The target's very first residue, a methionine, lies against the CDR1, CDR3 and framework of the starting nanobody. The target is an NTF2 domain-containing protein from Pentapetalae. All structures and binding effects here are computed, and only experiments could confirm them.

Target sequence: MDPDAVAKAFVEHYYSTFDANRSGLANLYRESSMMTFEGQKGSQGIVAKLTSLPFQQCKHSITTVDCQPTGPAGGMLVFVSGNLQLVGEQRALKFSQTFHLMSTLQGDVYVLNDIYRLNHA

Starting nanobody: QVQLVESGGGLVQAGGSLRLSCAASGRTDGILVMGWFRQAPGKERDIVAAILGISGEAYYADSVKGRFTISRDNAKNTVYLQMNSLKPEDTAVYYCNAVSLYSILRPGAGSWGQGTQVTVSS

Co-folded model of the target and the binder:
């Protein structure tokens, strides 16, 4: 399967879940996972942080998806750019997000590193 | 584990049509993309078409664009390949493939079916 198609399918799954019910992302994060959200780093309670964000209803619209394998360990780096529409806001925000996907020893995929940015100037 | 069963292959004259089906079972809840590959005698297995699980966006090899259509029925976990205007060079074993969250990073990613033979006579 083409890696670009696989990366796009992952991104569709992620944001569909995020926008519909972001607590459903829990299976993608582990204790070793780290997220930087608008410059704030954290490794504990990542999904709880996402569900506590000051915008509950939103829509991500994806513009670009790029991916690269990350060395012999079999990981994948995924870069996403697009627009975030918040309910009640007239203007969409630009966003970008970088995922570093890894496998557990059991073969399940998870997000090891996650960097999310809005409104890049 | 995802199990894939292909059907719909057979013998057809050039210019004819066939519709392949691939039914997925088992751990289907994490399937991200499904697709079709084919392997002609003496050749490597090549991608034919793929369809994304959520958006339904479809991808085609250049050799089949305009003649083949991939579609899905998510309620049945089944993908279809409608093959029209068939040519002798389309003769191959056609394999279904599914990539899931549980297999996304493995070499040769995903689950494979046993294959279905398509033979196009001139």
């Amino acid at each position: 399967m083409d890696p670009d198609a696989v990366a796009k399918a992952f991104v569709e799954h992620y944001y569909s879940t995020f926008d519909a019910n972001r607590s459903g992302l829990a299976n993608l994060y582990r204790e070793s996972s780290m997220m930087t959200f608008e410059g704030q780093k954290g490794s504990q309670g990542i999904v709880a942080k996402l569900t506590s964000l000051p915008f509950q209803q939103c829509k991500h619209s994806i513009t670009t998806v790029d991916c690269q394998p990350t060395g012999p360990a079999g990981g994948m780096l995924v870069f996403v750019s697009g627009n975030l529409q918040l309910v009640g806001e007239q203007r969409a925000l630009k966003f970008s997000q970088t995922f570093h996907l890894m496998s557990t020893l059991q073969g399940d995929v998870y997000v090891l590193n996650d960097i999310y940015r809005l409104n890049h100037a | 584990q995802v199990q894939l069963v292909e059907s719909g292959g057979g013998l057809v004259q050039a210019g004819g049509s066939l519709r392949l089906s691939c039914a997925a079972s088992g751990r289907t809840d994490g399937i991200l993309v499904m697709g079709w590959f084919r392997q002609a005698p003496g050749k490597e297995r090549d991608i034919v078409a793929a369809i994304l699980g959520i958006s339904g966006e479809a991808y085609y090899a250049d050799s089949v664009k305009g003649r083949f259509t991939i579609s899905r029925d998510n309620a049945k976990n089944t993908v279809y390949l409608q093959m029209n205007s068939l040519k002798p060079e389309d003769t191959a074993v056609y394999y279904c493939n599914a990539v899931s969250l549980y297999s996304i990073l493995r070499p040769g990613a995903g689950s494979w079916g046993q294959g279905t033979q398509v033979t196009v006579s001139s």

Each round mutates the template, the best nanobody so far. Numbering is sequential along each chain, and residues belong to the nanobody unless marked as the target's.

## Round 1: L52Y and S55T

In CDR2, L52 rests on target A5, K8 and E12, while S55 hydrogen-bonds to that glutamate. How do L52Y and S55T fare together?

Result: The pair scores below the template. Neither new residue can be placed reliably. Extra bulk may crowd the target helix, but either mutation could be responsible.

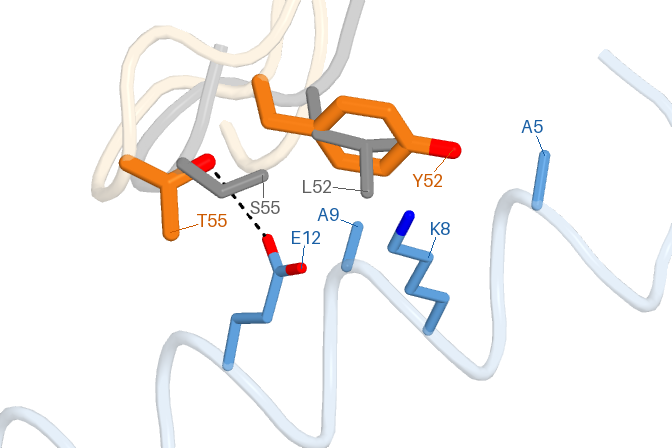
L52Y and S55T beside target A5, K8, A9 and E12, with old side chains gray, new ones orange and target residues blue. Dashes in these pictures mark polar contacts in a single prediction; the text goes by what most predictions agree on, which may be fewer bonds.

## Round 2: S103G

S103 in CDR3 has no stable contact with the target. What does S103G do?

Result: It outperforms the template in silico and is carried forward. G103 forms a backbone-to-backbone hydrogen bond with target G107. The loop may settle more comfortably, though this bond need not be the cause.

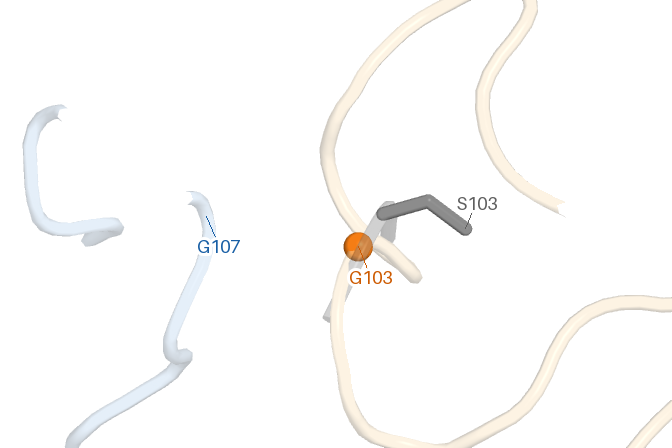
S103G beside target G107.

## Round 3: S55P

S55 hydrogen-bonds to target E12 through both backbone and side chain. What follows from S55P?

Result: The variant scores far below the template, and its placement is uncertain. Proline lacks both a hydroxyl and a backbone NH, so it probably leaves the glutamate without these donors.

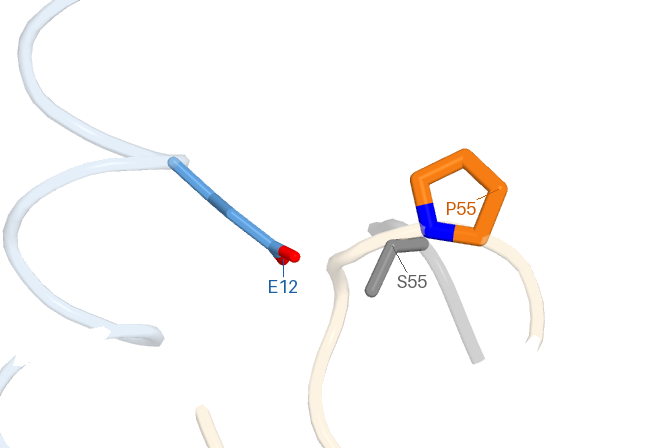
S55P laid onto the template's pose, beside target E12.

## Round 4: Y102K

Y102 in CDR3 lies against target Q106 and G107, hydrogen-bonding to the former's backbone. How does Y102K compare?

Result: It scores far above the template and replaces it. K102 still touches target G107 and forms a salt bridge with target D108, while L105 regains a contact with target S103. The charge pairing likely drives the gain.

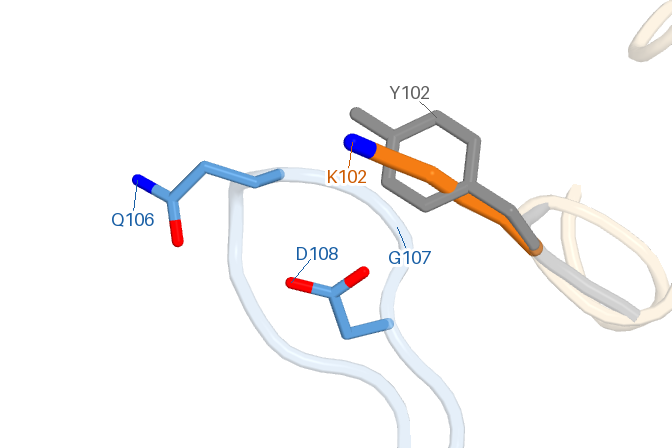
Y102K with target Q106, G107 and D108.

## Round 5: L52T and K102Y

L52 covers target A5, K8, A9 and E12, and K102 touches target G107 and pairs with target D108. What happens with L52T and K102Y?

Result: The variant underperforms badly in silico, with no dependable pose. Tyrosine cannot keep the salt bridge and threonine offers less hydrophobic surface, so both may contribute.

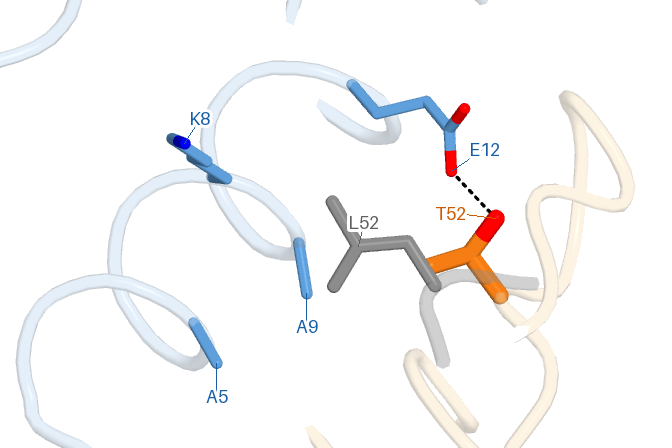
L52T with target A5, K8, A9 and E12.

## Round 6: G103T

The backbone of G103 bonds to that of target G107. Where does G103T leave the design?

Result: It scores about level, and glycine stays. T103 makes no lasting contact, and L105 leaves target S103. New packing by L101, K102 and I104, on target L28, D108 and V109 respectively, may compensate.

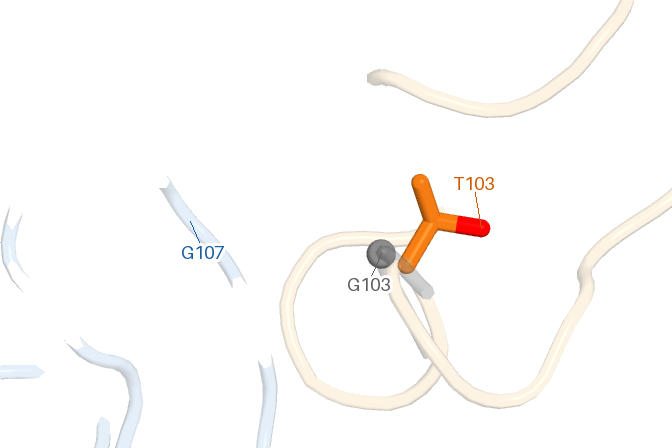
G103T beside target G107.

## Round 7: Y59R

Y59 in CDR2 touches target D4, A5 and K8, hydrogen-bonding to the lysine. What is the effect of Y59R?

Result: Little changes in silico, and the template stands. R59 forms salt bridges with target D2 and D4 but sits near target K8, where repulsion may cancel the benefit.

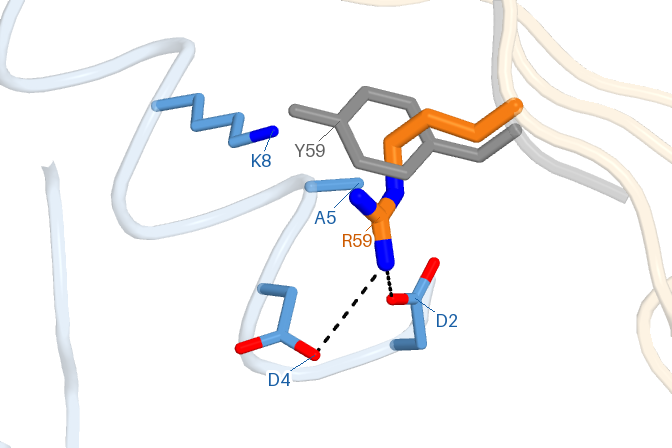
Y59R with target D2, D4, A5 and K8.

## Round 8: L52A and L105V

L52 lies along the target helix from A5 to E12, and L105 in CDR3 nestles among target M76, L101, M102, S103 and V109. How do L52A and L105V perform?

Result: Together they score far below the template, and no reliable pose emerges. Shorter side chains may leave gaps at either patch, but their effects cannot be separated.

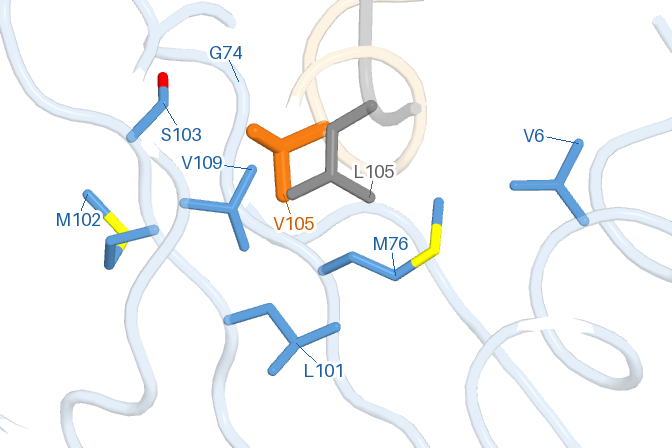
L105V with target V6, G74, M76, L101, M102, S103 and V109.

## Round 9: S55F and G103Q

S55 bonds to target E12, and G103 to the backbone of target G107. What do S55F and G103Q bring?

Result: The pair underperforms by a wide margin in silico, leaving the contacts uncertain. Placing a bulky ring without a hydroxyl beside the glutamate is a plausible cause, although G103Q may contribute.

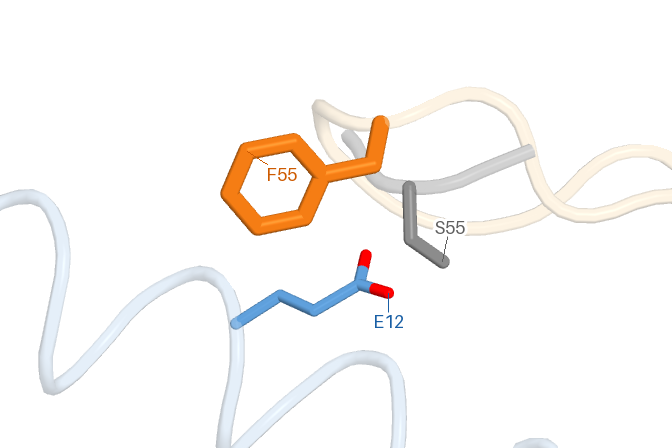
S55F beside target E12.

## Round 10: I104L and R106Q

In CDR3, I104 touches target V6, and R106 hydrogen-bonds to the backbone of target L105. How do I104L and R106Q compare?

Result: The variant scores above the template, and both mutations are kept. L104 reaches target V6 and F10, while L101 loses touch with that phenylalanine. Q106 retains the backbone bond and adds packing on target G107. A closer fit at either position could explain the gain.

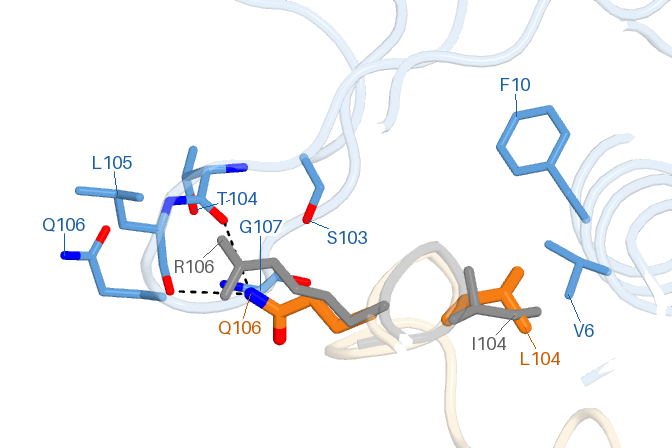
I104L and R106Q with target V6, F10 and S103 through G107.

## Round 11: K102Y

K102 touches target G107 and forms a salt bridge with target D108. What does K102Y do alone?

Result: It scores far below the template. Y102 bonds to the backbone of target Q106, but the salt bridge disappears, along with some neighbouring CDR3 contacts. This mirrors round 4 and again suggests that the positive charge matters.

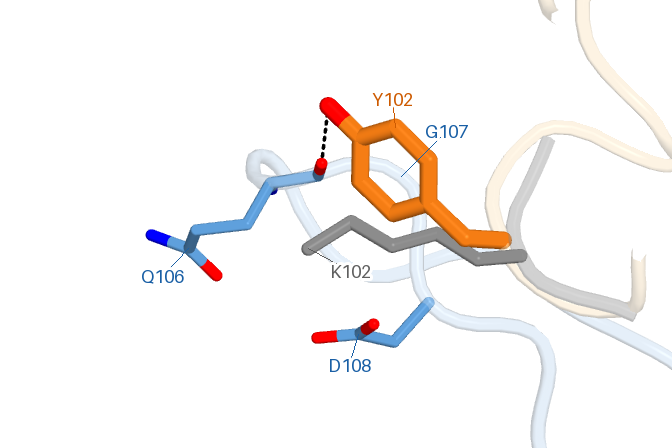
K102Y with target Q106, G107 and D108.

## Round 12: V33I and Y59S

V33 in CDR1 touches target M1, and Y59 now rests on target D4 and A5. What comes of V33I with Y59S?

Result: They roughly match the template in silico and are not kept. I33 contacts target M1 and A5, while S59 only grazes that alanine. The changes may offset each other, or neither may matter much.

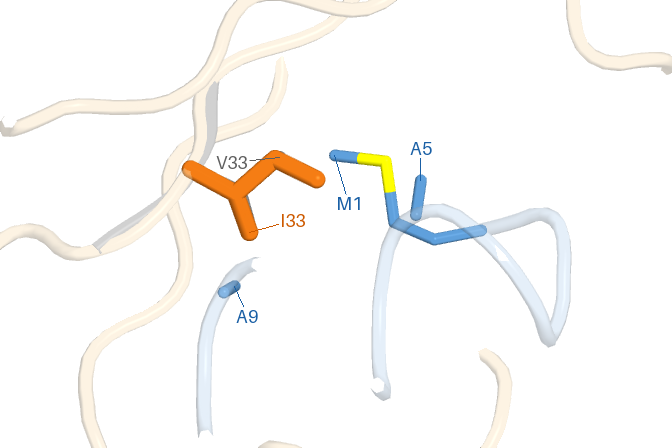
V33I with target M1, A5 and A9.

## Round 13: L105Y

L105 sits against the target's strands at M76, L101, M102, S103 and V109. How does L105Y fare?

Result: Tyrosine underperforms heavily in silico and cannot be placed with confidence. Its long, rigid, polar-tipped side chain probably fits this largely hydrophobic patch poorly.

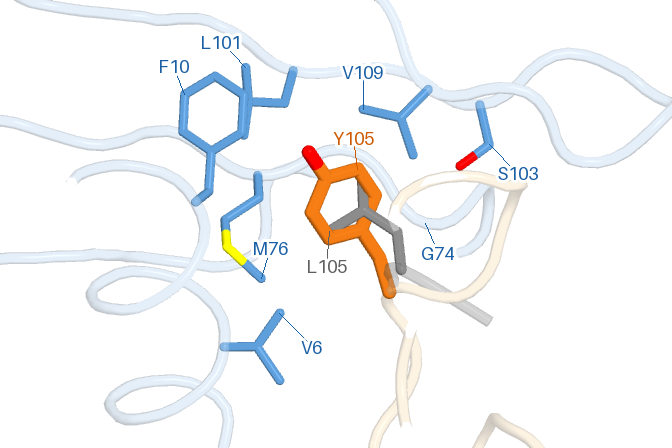
L105Y with target V6, F10, G74, M76, L101, S103 and V109.

## Round 14: Q106I

Q106 bonds to the backbone of target L105 and touches target G107. What does Q106I change?

Result: The two designs score about alike, so glutamine remains. I106 keeps the packing but loses the hydrogen bond, suggesting that this bond adds little.

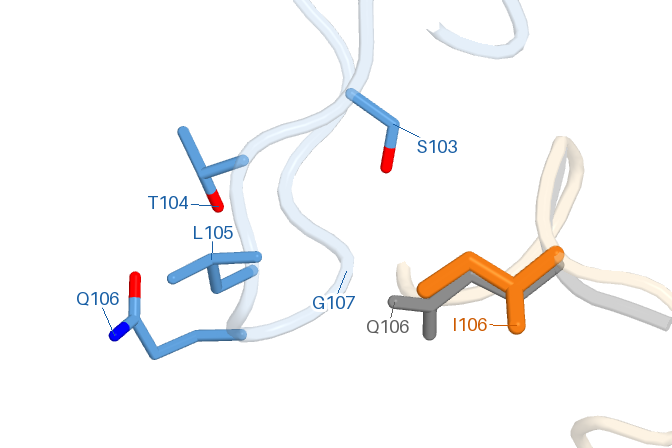
Q106I beside target S103 through G107.

## Round 15: L105D

L105 contacts target M76, L101, M102, S103 and V109. What happens with L105D?

Result: The variant scores far below the template. D105 finds no stable partner, and the nanobody shifts, with L32 gaining contact with target A9 and F10 and K102 leaving target G107. Burying a charge in the hydrophobic patch is likely too costly.

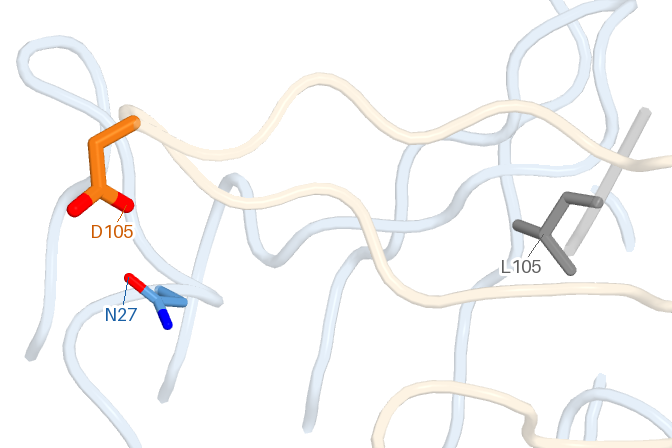
L105D with target N27, the old nanobody laid onto the new pose.

## Round 16: L32F and L101V

L32 in CDR1 touches target H13, and L101 in CDR3 touches target H13 and V109. How do L32F and L101V perform?

Result: In silico, the pair greatly underperforms. F32 spreads over target A9, F10 and H13, but V101 only brushes the target, and Q106 loses its contacts. The shorter valine may loosen CDR3, or the larger ring may displace it.

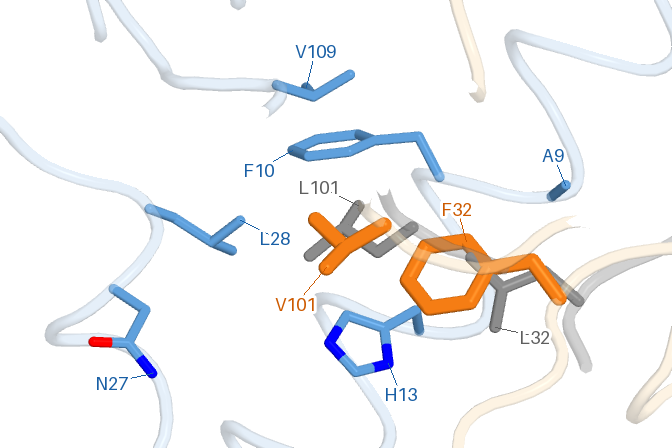
L32F and L101V with target A9, F10, H13, N27, L28 and V109.

## Round 17: Y59W

Y59 lies against target D4 and A5. What does Y59W do?

Result: It scores on a par with the template, which is retained. W59 instead touches and hydrogen-bonds to target D2, apparently an even trade at a tolerant position.

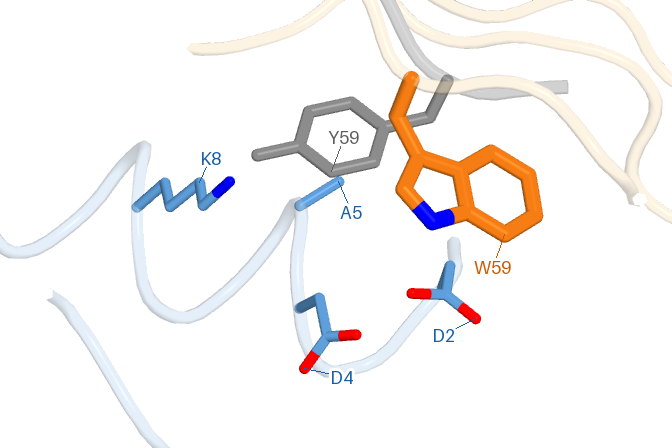
Y59W with target D2, D4, A5 and K8.

## Round 18: I54R and G103N

I54 in CDR2 leans on target E12, and G103 bonds to target G107. How do I54R and G103N fare?

Result: They score below the template. R54 touches target E12 and S16 without forming a salt bridge, and N103 keeps the backbone bond. L101 loses target V109 and L105 loses target S103, but other contacts appear, so the cause is unclear.

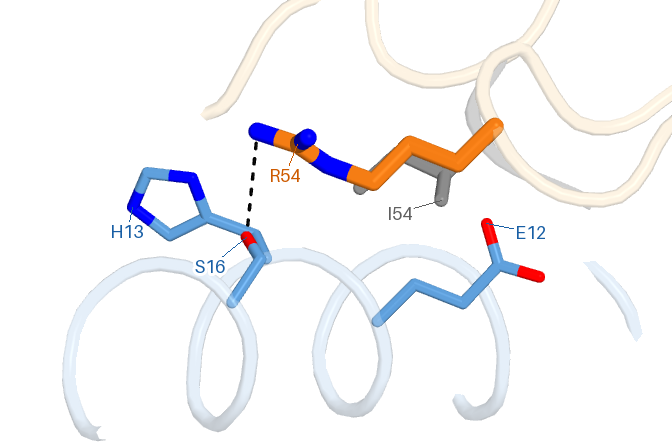
I54R with target E12, H13 and S16.

## What the target wants

The best design carries Y102K, S103G, I104L and R106Q. It scores far above the start, with a confidently predicted interface.

Final nanobody: QVQLVESGGGLVQAGGSLRLSCAASGRTDGILVMGWFRQAPGKERDIVAAILGISGEAYYADSVKGRFTISRDNAKNTVYLQMNSLKPEDTAVYYCNAVSLKGLLQPGAGSWGQGTQVTVSS

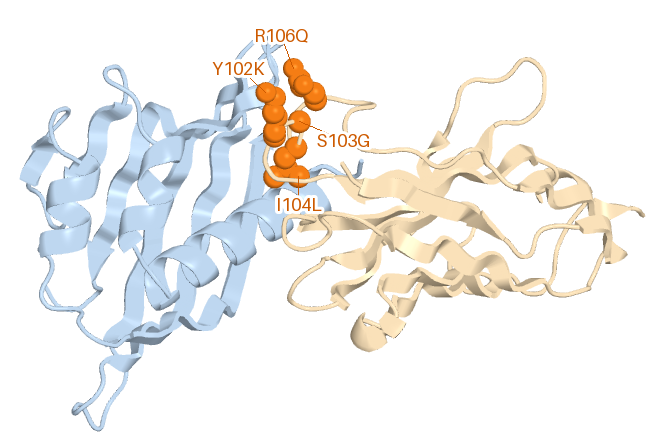
The final complex, with the target pale blue, the nanobody pale orange and side chains that differ from the start as orange spheres.

The predictions most clearly favor two CDR3 residues: a positively charged lysine at 102, opposite target D108, and a leucine at 105, against the hydrophobic strands. Nearby they favor glycine over serine at 103, with threonine about as good as glycine, and L104 together with Q106, although isoleucine also serves at 106.

Along the target helix, they favor a small hydrogen-bond donor, serine, at 55 for target E12. They also support keeping the aliphatic L32, L52, I54 and L101, though these are only tested in paired mutations. Position 59 accepts varied side chains, and new polar contacts there bring no predicted gain.

The changes to avoid, for predicted binding, are proline at 55, tyrosine in place of lysine at 102, and a charged or bulky aromatic residue, such as aspartate or tyrosine, at 105.